# Variants of a minibinder against a YdhG-like domain

The target was a bacterial YdhG-like domain-containing protein.

Target sequence: MQNRRSKAAKAEPGPDVQEVIQGLEEPRRGLMTLLRDLALPLPGVDERNLYDGFCRHWTPAYYLNDRQLCHIHNFRAGLRASMFVGVATLEPIILDSDLVSAEVRNLLAQTSPGRGTKQFKLSIETEEDVQAFHNLVLVKWEYEKARLG

Starting binder sequence: SEELVREMAEAFREVLIAEFELDPKNVTFEDALGLVRIILSGNYTLDDLFNMLFDFLIKAGVKKMPTNEEVEGFINGFLDYAEEVSQ

Predicted starting complex, target first:
């Protein structure tokens, strides 16, 4: 899902991602900072701050061109990282990757698809969770990069 | 709780009207409440929910047929929100 501003009207600028991070309390601020610091150095990745109209929150998101790699919500229960995974395309690649833990593979396998896409969700409570999720970002980044070329 | 479900229905209605550019007269609170109760029931697949929303948008007079991506995005966004407010 992507939030968009109307092209017909000038939109008030929202906060940037740094402002969102600064508004978090620890340990979430440190965890979100680490997620950002791991994703941004990937070649071609840009950072966007997406407005979630339901939750009325700004959510950091990371893109390679028009393809979203992931987005992060700050829910009351904690940070939650999300990735959209094509069942016929990206999912088999993730399940075959040595970067991805058995636990994450099992969680992905148990995720119900919509129309050929899963929204994989991982609660981010520790630095180990950040690393586990970032390994997925790496797999998807490689996949999307290969499709560009 | 019933109070929470009604709050979700209000948000559902507001976002649905805004995202699909619907005439507010064509989307009543009771329409939204009914759809929310169906979504939260757990009795339907995501594909069933997508078809239900397509049918409702047509009935509500959406000006352009929404793409699968738009409908999936809306349903997934609502489910994320519902999880958040329900803990």
């Amino acid at each position: 899902m992507q939030n968009r501003r109307s092209k017909a009207a000038k939109a008030e600028p929202g906060p940037d991602v740094q402002e969102v991070i600064q508004g978090l309390e620890e340990p979430r601020r440190g965890l979100m900072t680490l997620l950002r610091d791991l994703a941004l150095p990937l070649p071609g990745v840009d950072e966007r701050n997406l407005y979630d109209g339901f939750c009325r929150h700004w959510t950091p998101a990371y893109y390679l061109n028009d393809r979203q790699l992931c987005h992060i919500h700050n829910f009351r229960a904690g940070l939650r990282a999300s990735m959209f995974v094509g069942v016929a395309t990206l999912e088999p690649i993730i399940l075959d990757s040595d970067l991805v833990s058995a636990e994450v593979r099992n969680l992905l396998a148990q995720t119900s698809p919509g129309r050929g896409t899963k929204q994989f969700k991982l609660s981010i409570e520790t630095e180990e969770d950040v690393q586990a999720f970032h390994n997925l970002v790496l797999v998807k980044w490689e996949y999307e990069k290969a499709r560009l070329g | 709780s019933e109070e929470l479900v009604r709050e979700m229905a209000e948000a559902f209605r507001e976002v649905l009207i805004a995202e699909f550019e619907l005439d507010p007269k064509n989307v009543t609170f009771e329409d939204a409440l009914g759809l929310v109760r169906i979504i939260l029931s757990g009795n339907y697949t995501l594909d069933d929910l997508f078809n239900m929303l397509f049918d409702f948008l047509i009935k509500a007079g959406v000006k352009k047929m929404p793409t699968n991506e738009e409908v999936e995005g809306f349903i997934n966004g609502f489910l994320d929100y519902a999880e958040e407010v329900s803990q």

All structures and binding outcomes here came from prediction, and none was measured.

## 1. V15W+E83D

The predicted consequence of V15W+E83D for complex formation was a large loss. Binder V15, in helix 1, had rested against target G53 and F54, while binder E83, in helix 4, only grazed target K121. The variant could not be placed reliably. Tryptophan may have overfilled the valine's space, but neither mutation was tested alone.

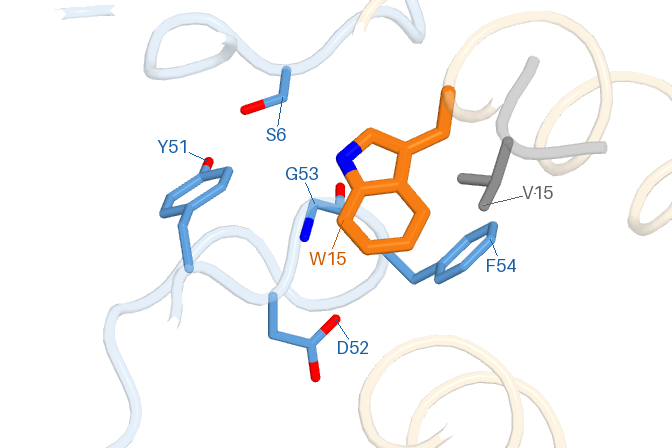
V15W beside target D52, G53 and F54, with the old side chain gray, the new one orange and target residues blue. Each close-up shows one of several predicted models, with close polar atoms joined by dashes; the discussion ignores those that don't recur across predictions.

## 2. F50M

With F50M introduced, the predicted verdict for binding was severe impairment. Binder F50, in helix 3, had lain against target loop residues G114 and R115. Methionine kept the position hydrophobic but replaced a flat ring with a flexible chain. No dependable binding geometry emerged to explain the loss, and the starting design remained the incumbent.

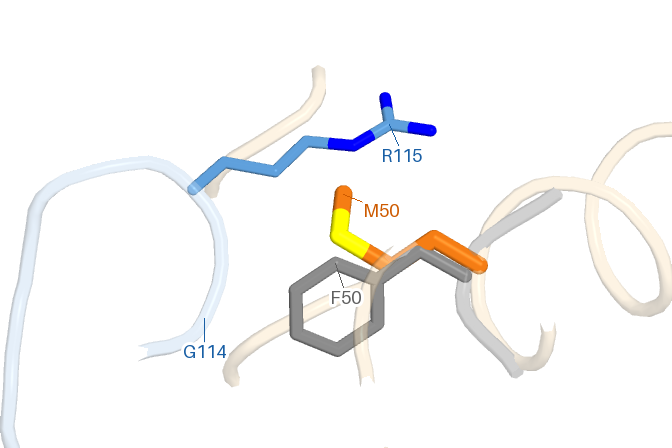
F50M, laid onto the earlier design's pose, with target G114 and R115.

## 3. N68D

The binder bearing N68D was predicted to hold the target better than the incumbent, and replaced it. Binder N68, in helix 4, had hydrogen-bonded to target R115, whereas aspartate only brushed it. The contacts did not explain the gain, although a negative charge near arginine could have helped without close contact.

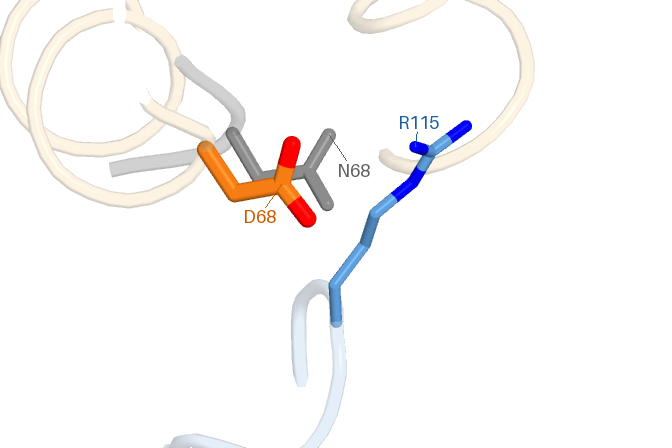
N68D beside target R115.

## 4. N51H+E84I

The binder with N51H+E84I was a much weaker predicted hit than the incumbent. Binder N51, in helix 3, had hydrogen-bonded to target R115. Binder E84, in helix 4, had touched target F75 and R76 and bonded to the latter's backbone. The variant had no credible placement, so disruption at either polar site could have been responsible.

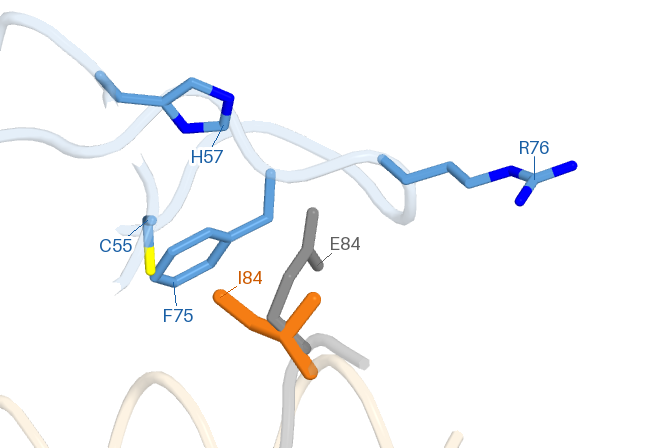
E84I with target C55, H57, F75 and R76.

## 5. E69Q

E69Q made essentially no difference to predicted complex formation and was not retained. Binder E69, in helix 4, had scarcely reached target M1, and glutamine found no lasting partner. The charge apparently contributed little in this pose.

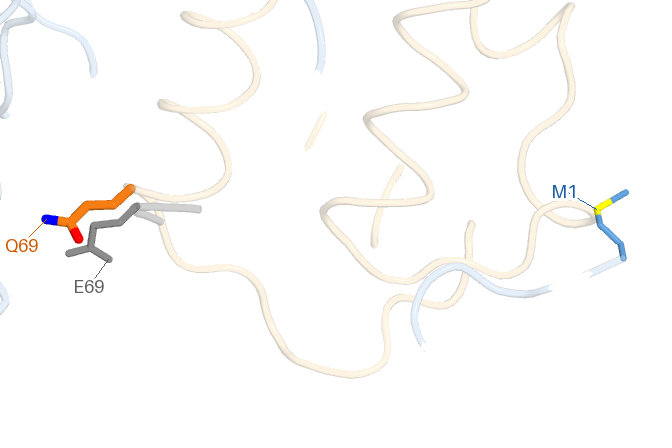
E69Q near target M1.

## 6. D47N

Introducing D47N brought a large improvement in predicted binding, and the mutation joined N68D in the incumbent. Binder D47, in helix 3, had formed a salt bridge with target R115. Asparagine instead settled against target G114 and hydrogen-bonded to its backbone.

The pose shifted: binder L46, F50 and F54 gained contacts with target P113, G114 and R115, respectively, while binder Y81 left target C55. An amide can donate hydrogen bonds as well as accept them, which may have suited the exposed backbone of this loop.

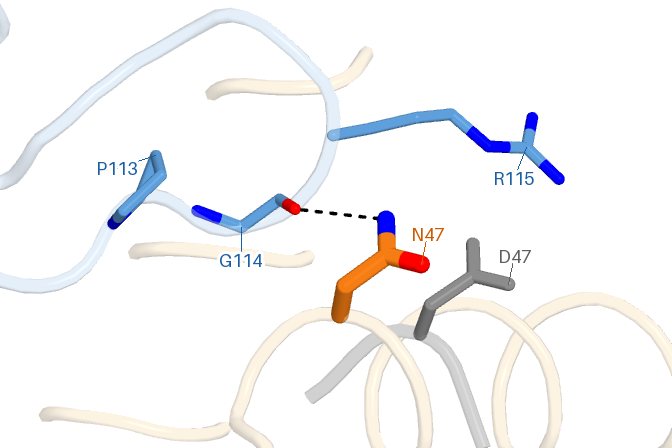
D47N with target P113, G114 and R115.

## 7. N76H+Q87R

The variant bearing N76H+Q87R was expected to bind far worse than the incumbent. Binder N76, in helix 4, had contacted target Q119 and hydrogen-bonded to target K121, whereas histidine only skimmed target F84 and Q119. At the binder's terminus, R87 lost the hydrogen bond that glutamine had made to target R76. Both mutations removed polar links, and their costs could not be separated.

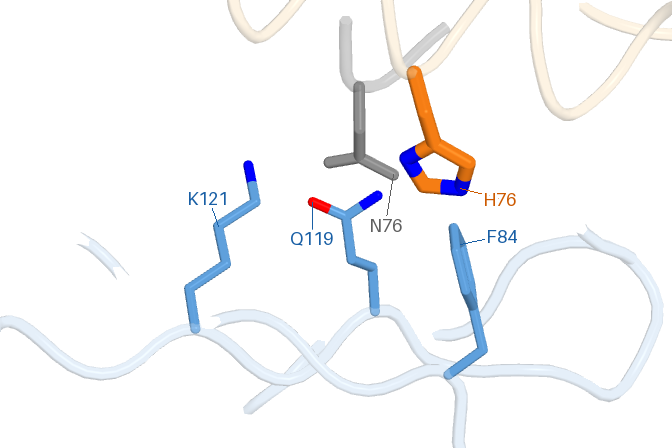
N76H with target F84, Q119 and K121.

## 8. Y81V

The binder with Y81V was computed to be a far weaker hit than the incumbent. At this helix 4 position, valine preserved the contact with target F54 and added one with target C55, while binder E72 lost its packing against target Q119. A small branched side chain probably could not replace the broad surface that tyrosine offered a neighbouring aromatic ring.

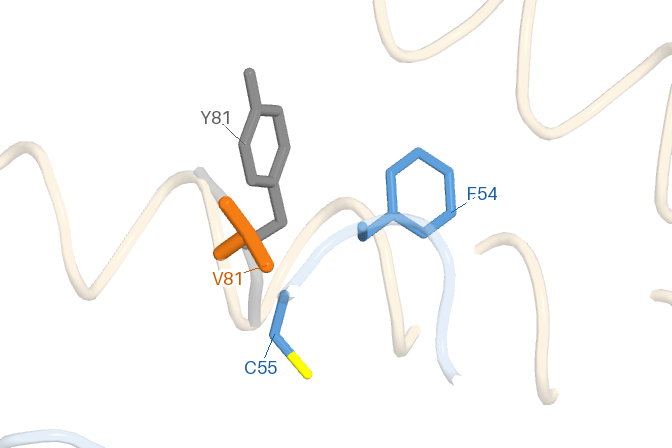
Y81V against target F54 and C55.

## 9. E72Y

For E72Y, the modelled effect on complex formation was a heavy loss. Binder E72, in helix 4, had touched target F84, K118 and Q119 and hydrogen-bonded to the target backbone at G114 and Q119. Tyrosine spread further, bonding to the target backbone at T117 and Q119. However, binder N47 lost its bond to target G114, and binder E69 and N76 lost packing. The ring seemed to be accommodated at its neighbours' expense.

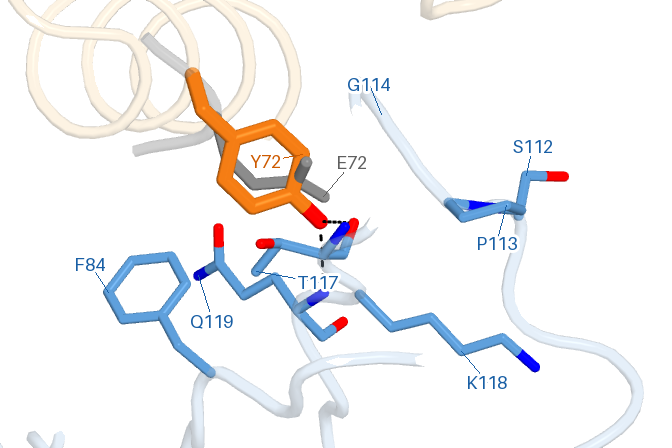
E72Y among target F84, G114, T117, K118 and Q119.

## 10. D68E

When D68E was introduced, predicted binding was severely impaired. Binder D68 by now lay against target R115, and glutamate added a salt bridge to it. Yet the pose moved, separating binder L46 from target P113 and binder F54 from target R115, while binder N47 switched its hydrogen bond from target G114 to R115. The extra methylene apparently secured an ion pair by unseating helix 3.

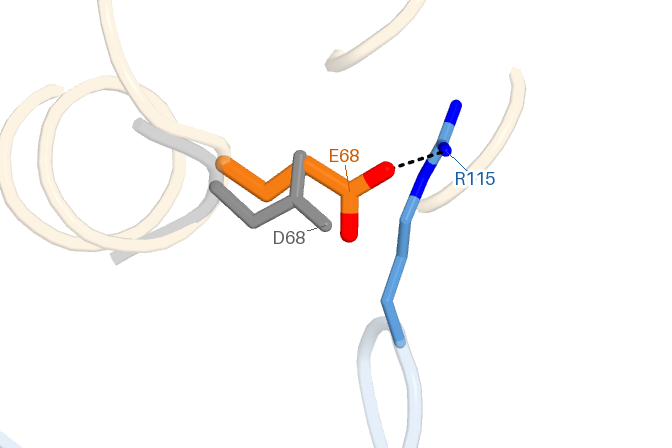
D68E beside target R115, with the old binder laid onto the new pose.

## 11. L46K+F54G

The binder bearing L46K+F54G was predicted to bind about as well as the incumbent, which stayed. In helix 3, binder L46 had covered target S112, P113 and G114, while lysine reached only the last. Glycine at binder position 54 gave up contact with target R115. These hydrophobic contacts were either dispensable or offset by other changes, such as a new hydrogen bond from binder N76 to target Q119.

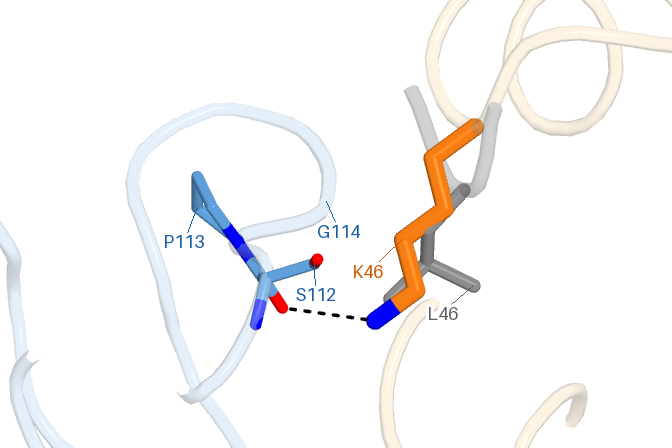
L46K with target S112, P113 and G114.

## 12. D68Q

With D68Q, the binder was a much weaker predicted hit than the incumbent. Glutamine stayed against target R115 and bonded to its backbone, but binder L46 and N47 lost interactions with target G114, and binder F50 left target R115. Both longer side chains had now disturbed helix 3, suggesting that position 68 needed a short one, preferably acidic.

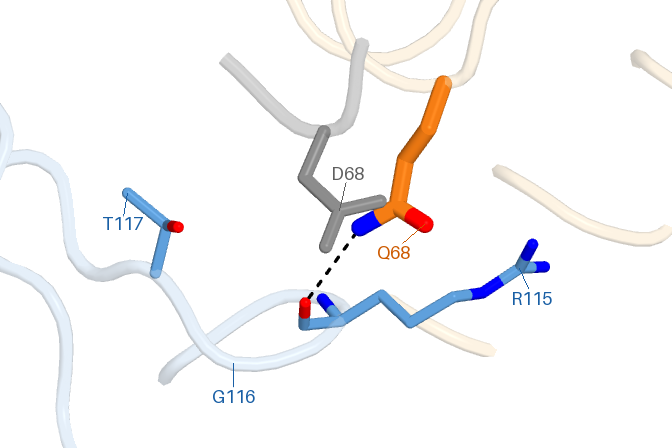
D68Q with target R115, G116 and T117.

## 13. A11R+F50A

The computed consequence of A11R+F50A for complex formation was a gain, and both mutations were carried forward. Binder A11, in helix 1, had hardly reached target F54. Arginine lay along target F54 and R56 and hydrogen-bonded to the former's backbone, despite the latter's like charge. Binder A50 kept contact with target R115 but not G114, and binder E19 gained a salt bridge to target R5. Arginine's reach plausibly helped, though neither mutation was isolated. In this setting, position 50 did not require a ring.

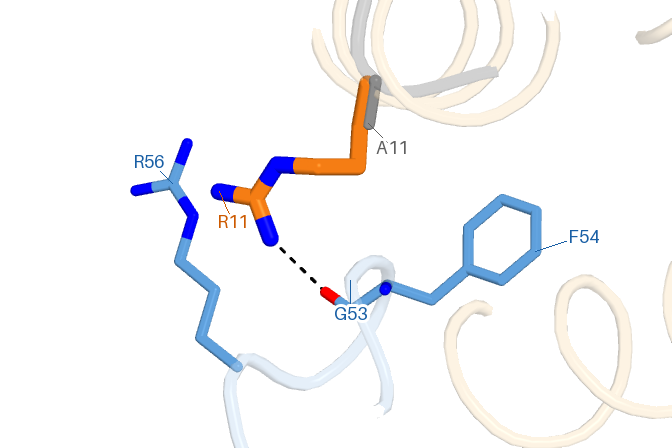
A11R with target G53, F54 and R56.

## 14. E14A+E72W

With E14A+E72W introduced, the modelled verdict for binding was severe impairment. Alanine removed the salt bridge from binder E14, in helix 1, to target R56. Binder W72 touched target P113, G114 and T117 but lacked glutamate's hydrogen bonds to target T117 and the R115 backbone. As with tyrosine there, binder N47 lost its bond to target G114. Lost charge pairing and excess bulk were both plausible causes.

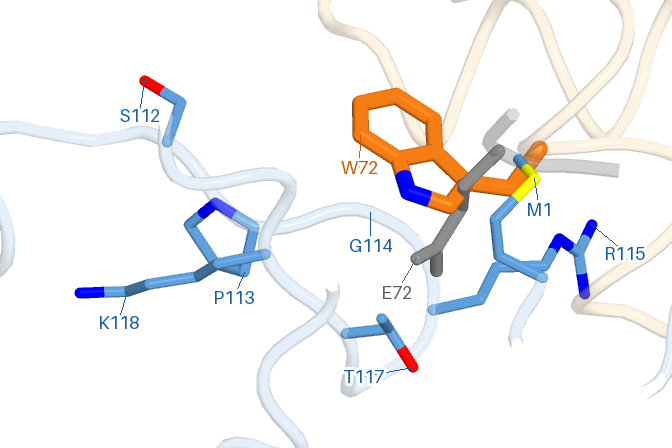
E72W among target P113, G114, R115 and T117.

## 15. E70D+G77E

The variant bearing E70D+G77E was expected to hold the target less well than the incumbent. In helix 4, shortening binder E70 broke its salt bridge with target R4. Binder E77 took up that arginine and pressed on target F54, which glycine had only grazed, but also approached the negative target D52. Repulsion there, or the loss of binder F20 and K64 contacts with target R4, may have outweighed the new bridge.

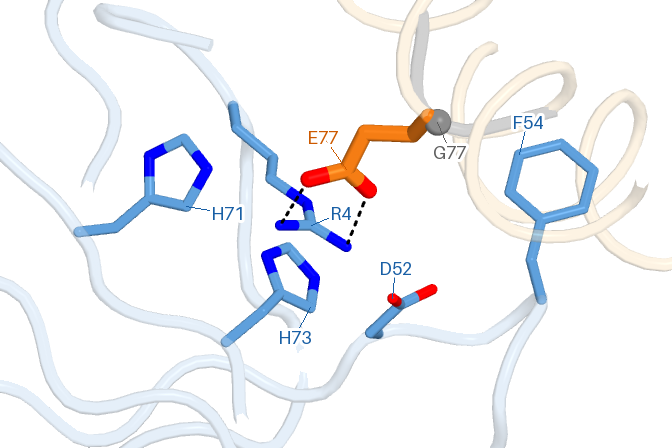
G77E with target R4, D52 and F54.

## 16. R11V+N51Y

The binder with R11V+N51Y was modelled as a far weaker hit than the incumbent. Binder V11 still touched target F54 but could not reproduce arginine's hydrogen bond to its backbone. Binder Y51 leaned on target R115, where asparagine had made a hydrogen bond. Packing alone seemed a poor substitute at one or both sites.

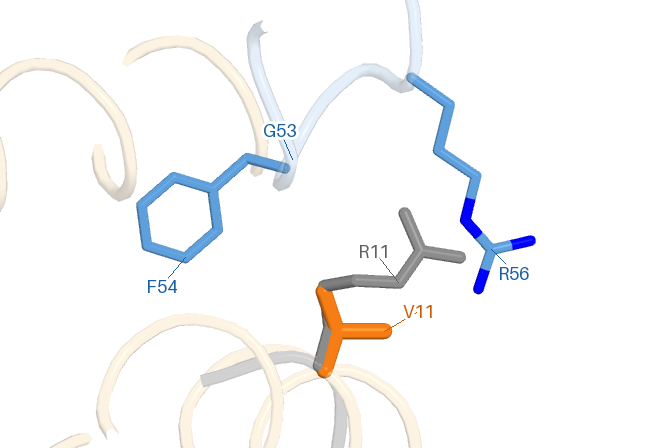
R11V with target G53, F54 and R56.

## 17. N47D

The predicted effect of the reversion N47D on complex formation was a loss. Aspartate regained the salt bridge to target R115 and surrendered the hydrogen bond to the target G114 backbone, while binder L46 parted from target P113. Tested in both directions, the exchange suggested that engaging this loop's backbone was worth more here than pairing with its arginine.

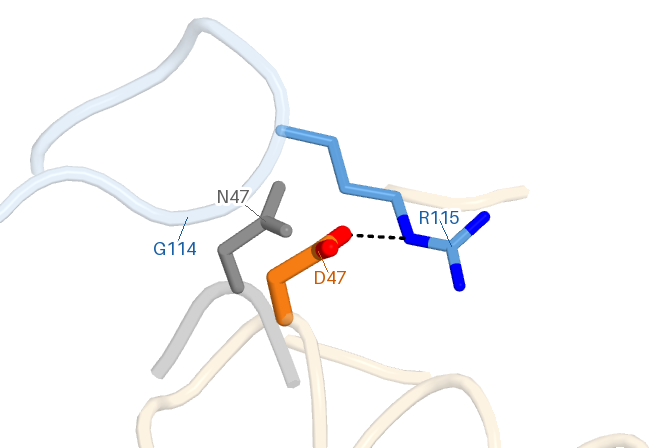
N47D beside target G114 and R115.

## 18. E14P

Introducing E14P greatly impaired predicted binding. The salt bridge to target R56 disappeared, as did links from binder E19 to target R5 and from binder F20 and K64 to target R4. Proline lacks a backbone amide hydrogen and may have distorted helix 1, although the missing bridge was common to both replacements at this position.

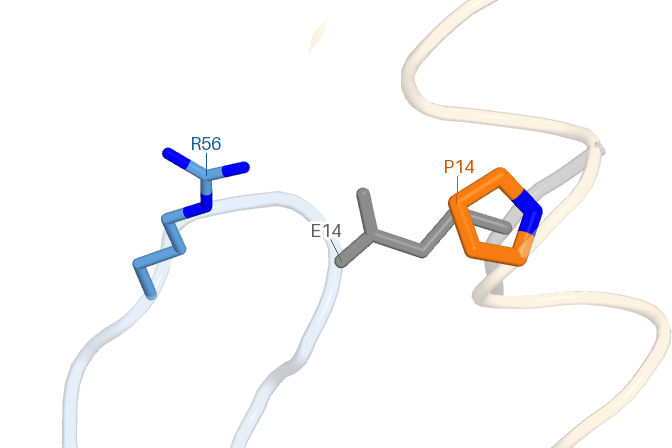
E14P near target R56.

## 19. E72V

The binder bearing E72V was predicted to bind better than the incumbent, and succeeded it. Valine gave up glutamate's hydrogen bonds to target R115 and T117 and touched only target G114. Meanwhile, binder L46 reached target S112, binder A50 met target G114, and binder N47 bonded backbone to backbone with target P113. Binder N76 lost its bond to target K121, and binder Y81 its contact with target C55. Unlike the aromatic residues, compact valine probably left room for the loop to settle against helix 3.

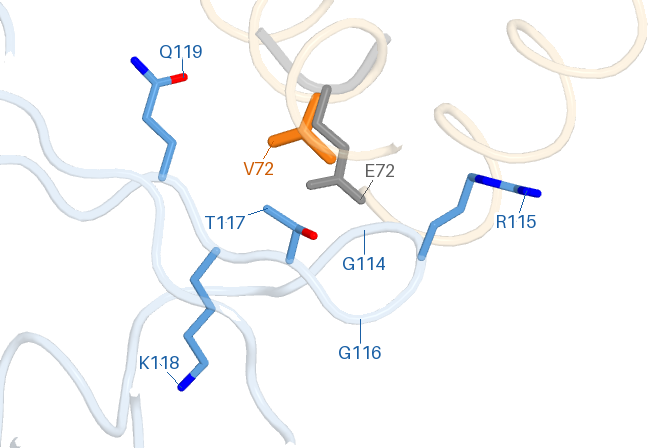
E72V with target G114, R115, T117 and Q119.

## The resulting design

The best design overall carried A11R+D47N+F50A+N68D+E72V. It was predicted to bind far better than the start, with a confidently modelled interface.

Final binder sequence: SEELVREMAERFREVLIAEFELDPKNVTFEDALGLVRIILSGNYTLNDLANMLFDFLIKAGVKKMPTDEEVVGFINGFLDYAEEVSQ

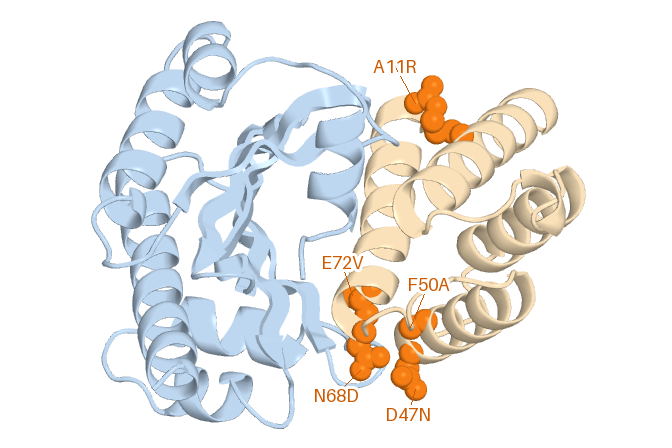
The whole final complex, with the target pale blue, the binder pale orange and side chains that differ from the start as orange spheres.

## What the predictions favored

At the target loop from S112 to R115, the predictions favored modestly sized binder side chains: asparagine at 47 to engage the backbone, aspartate at 68 beside the arginine, and valine at 72 against the glycine. Binder N51 supplied a further hydrogen bond. Alanine served at binder position 50 when paired with R11, whereas methionine had fared badly in the starting design.

Around target F54 and R56, the favored binder offered hydrophobic V15, aromatic Y81, a long hydrogen-bond donor in R11 and an acid in E14, supported by the untested F74 and F78. Elsewhere, binder E19, E70, D80 and E84 paired with basic target residues, and binder N76 added an amide contact, although none of these was tested alone.

The predictions disfavored lengthening binder residue 68, placing a large ring at 72, shrinking Y81 to valine and putting proline at 14. They did not reliably reward an extra salt bridge or hydrogen bond, and preferred side chains that let the rest of the interface stay seated.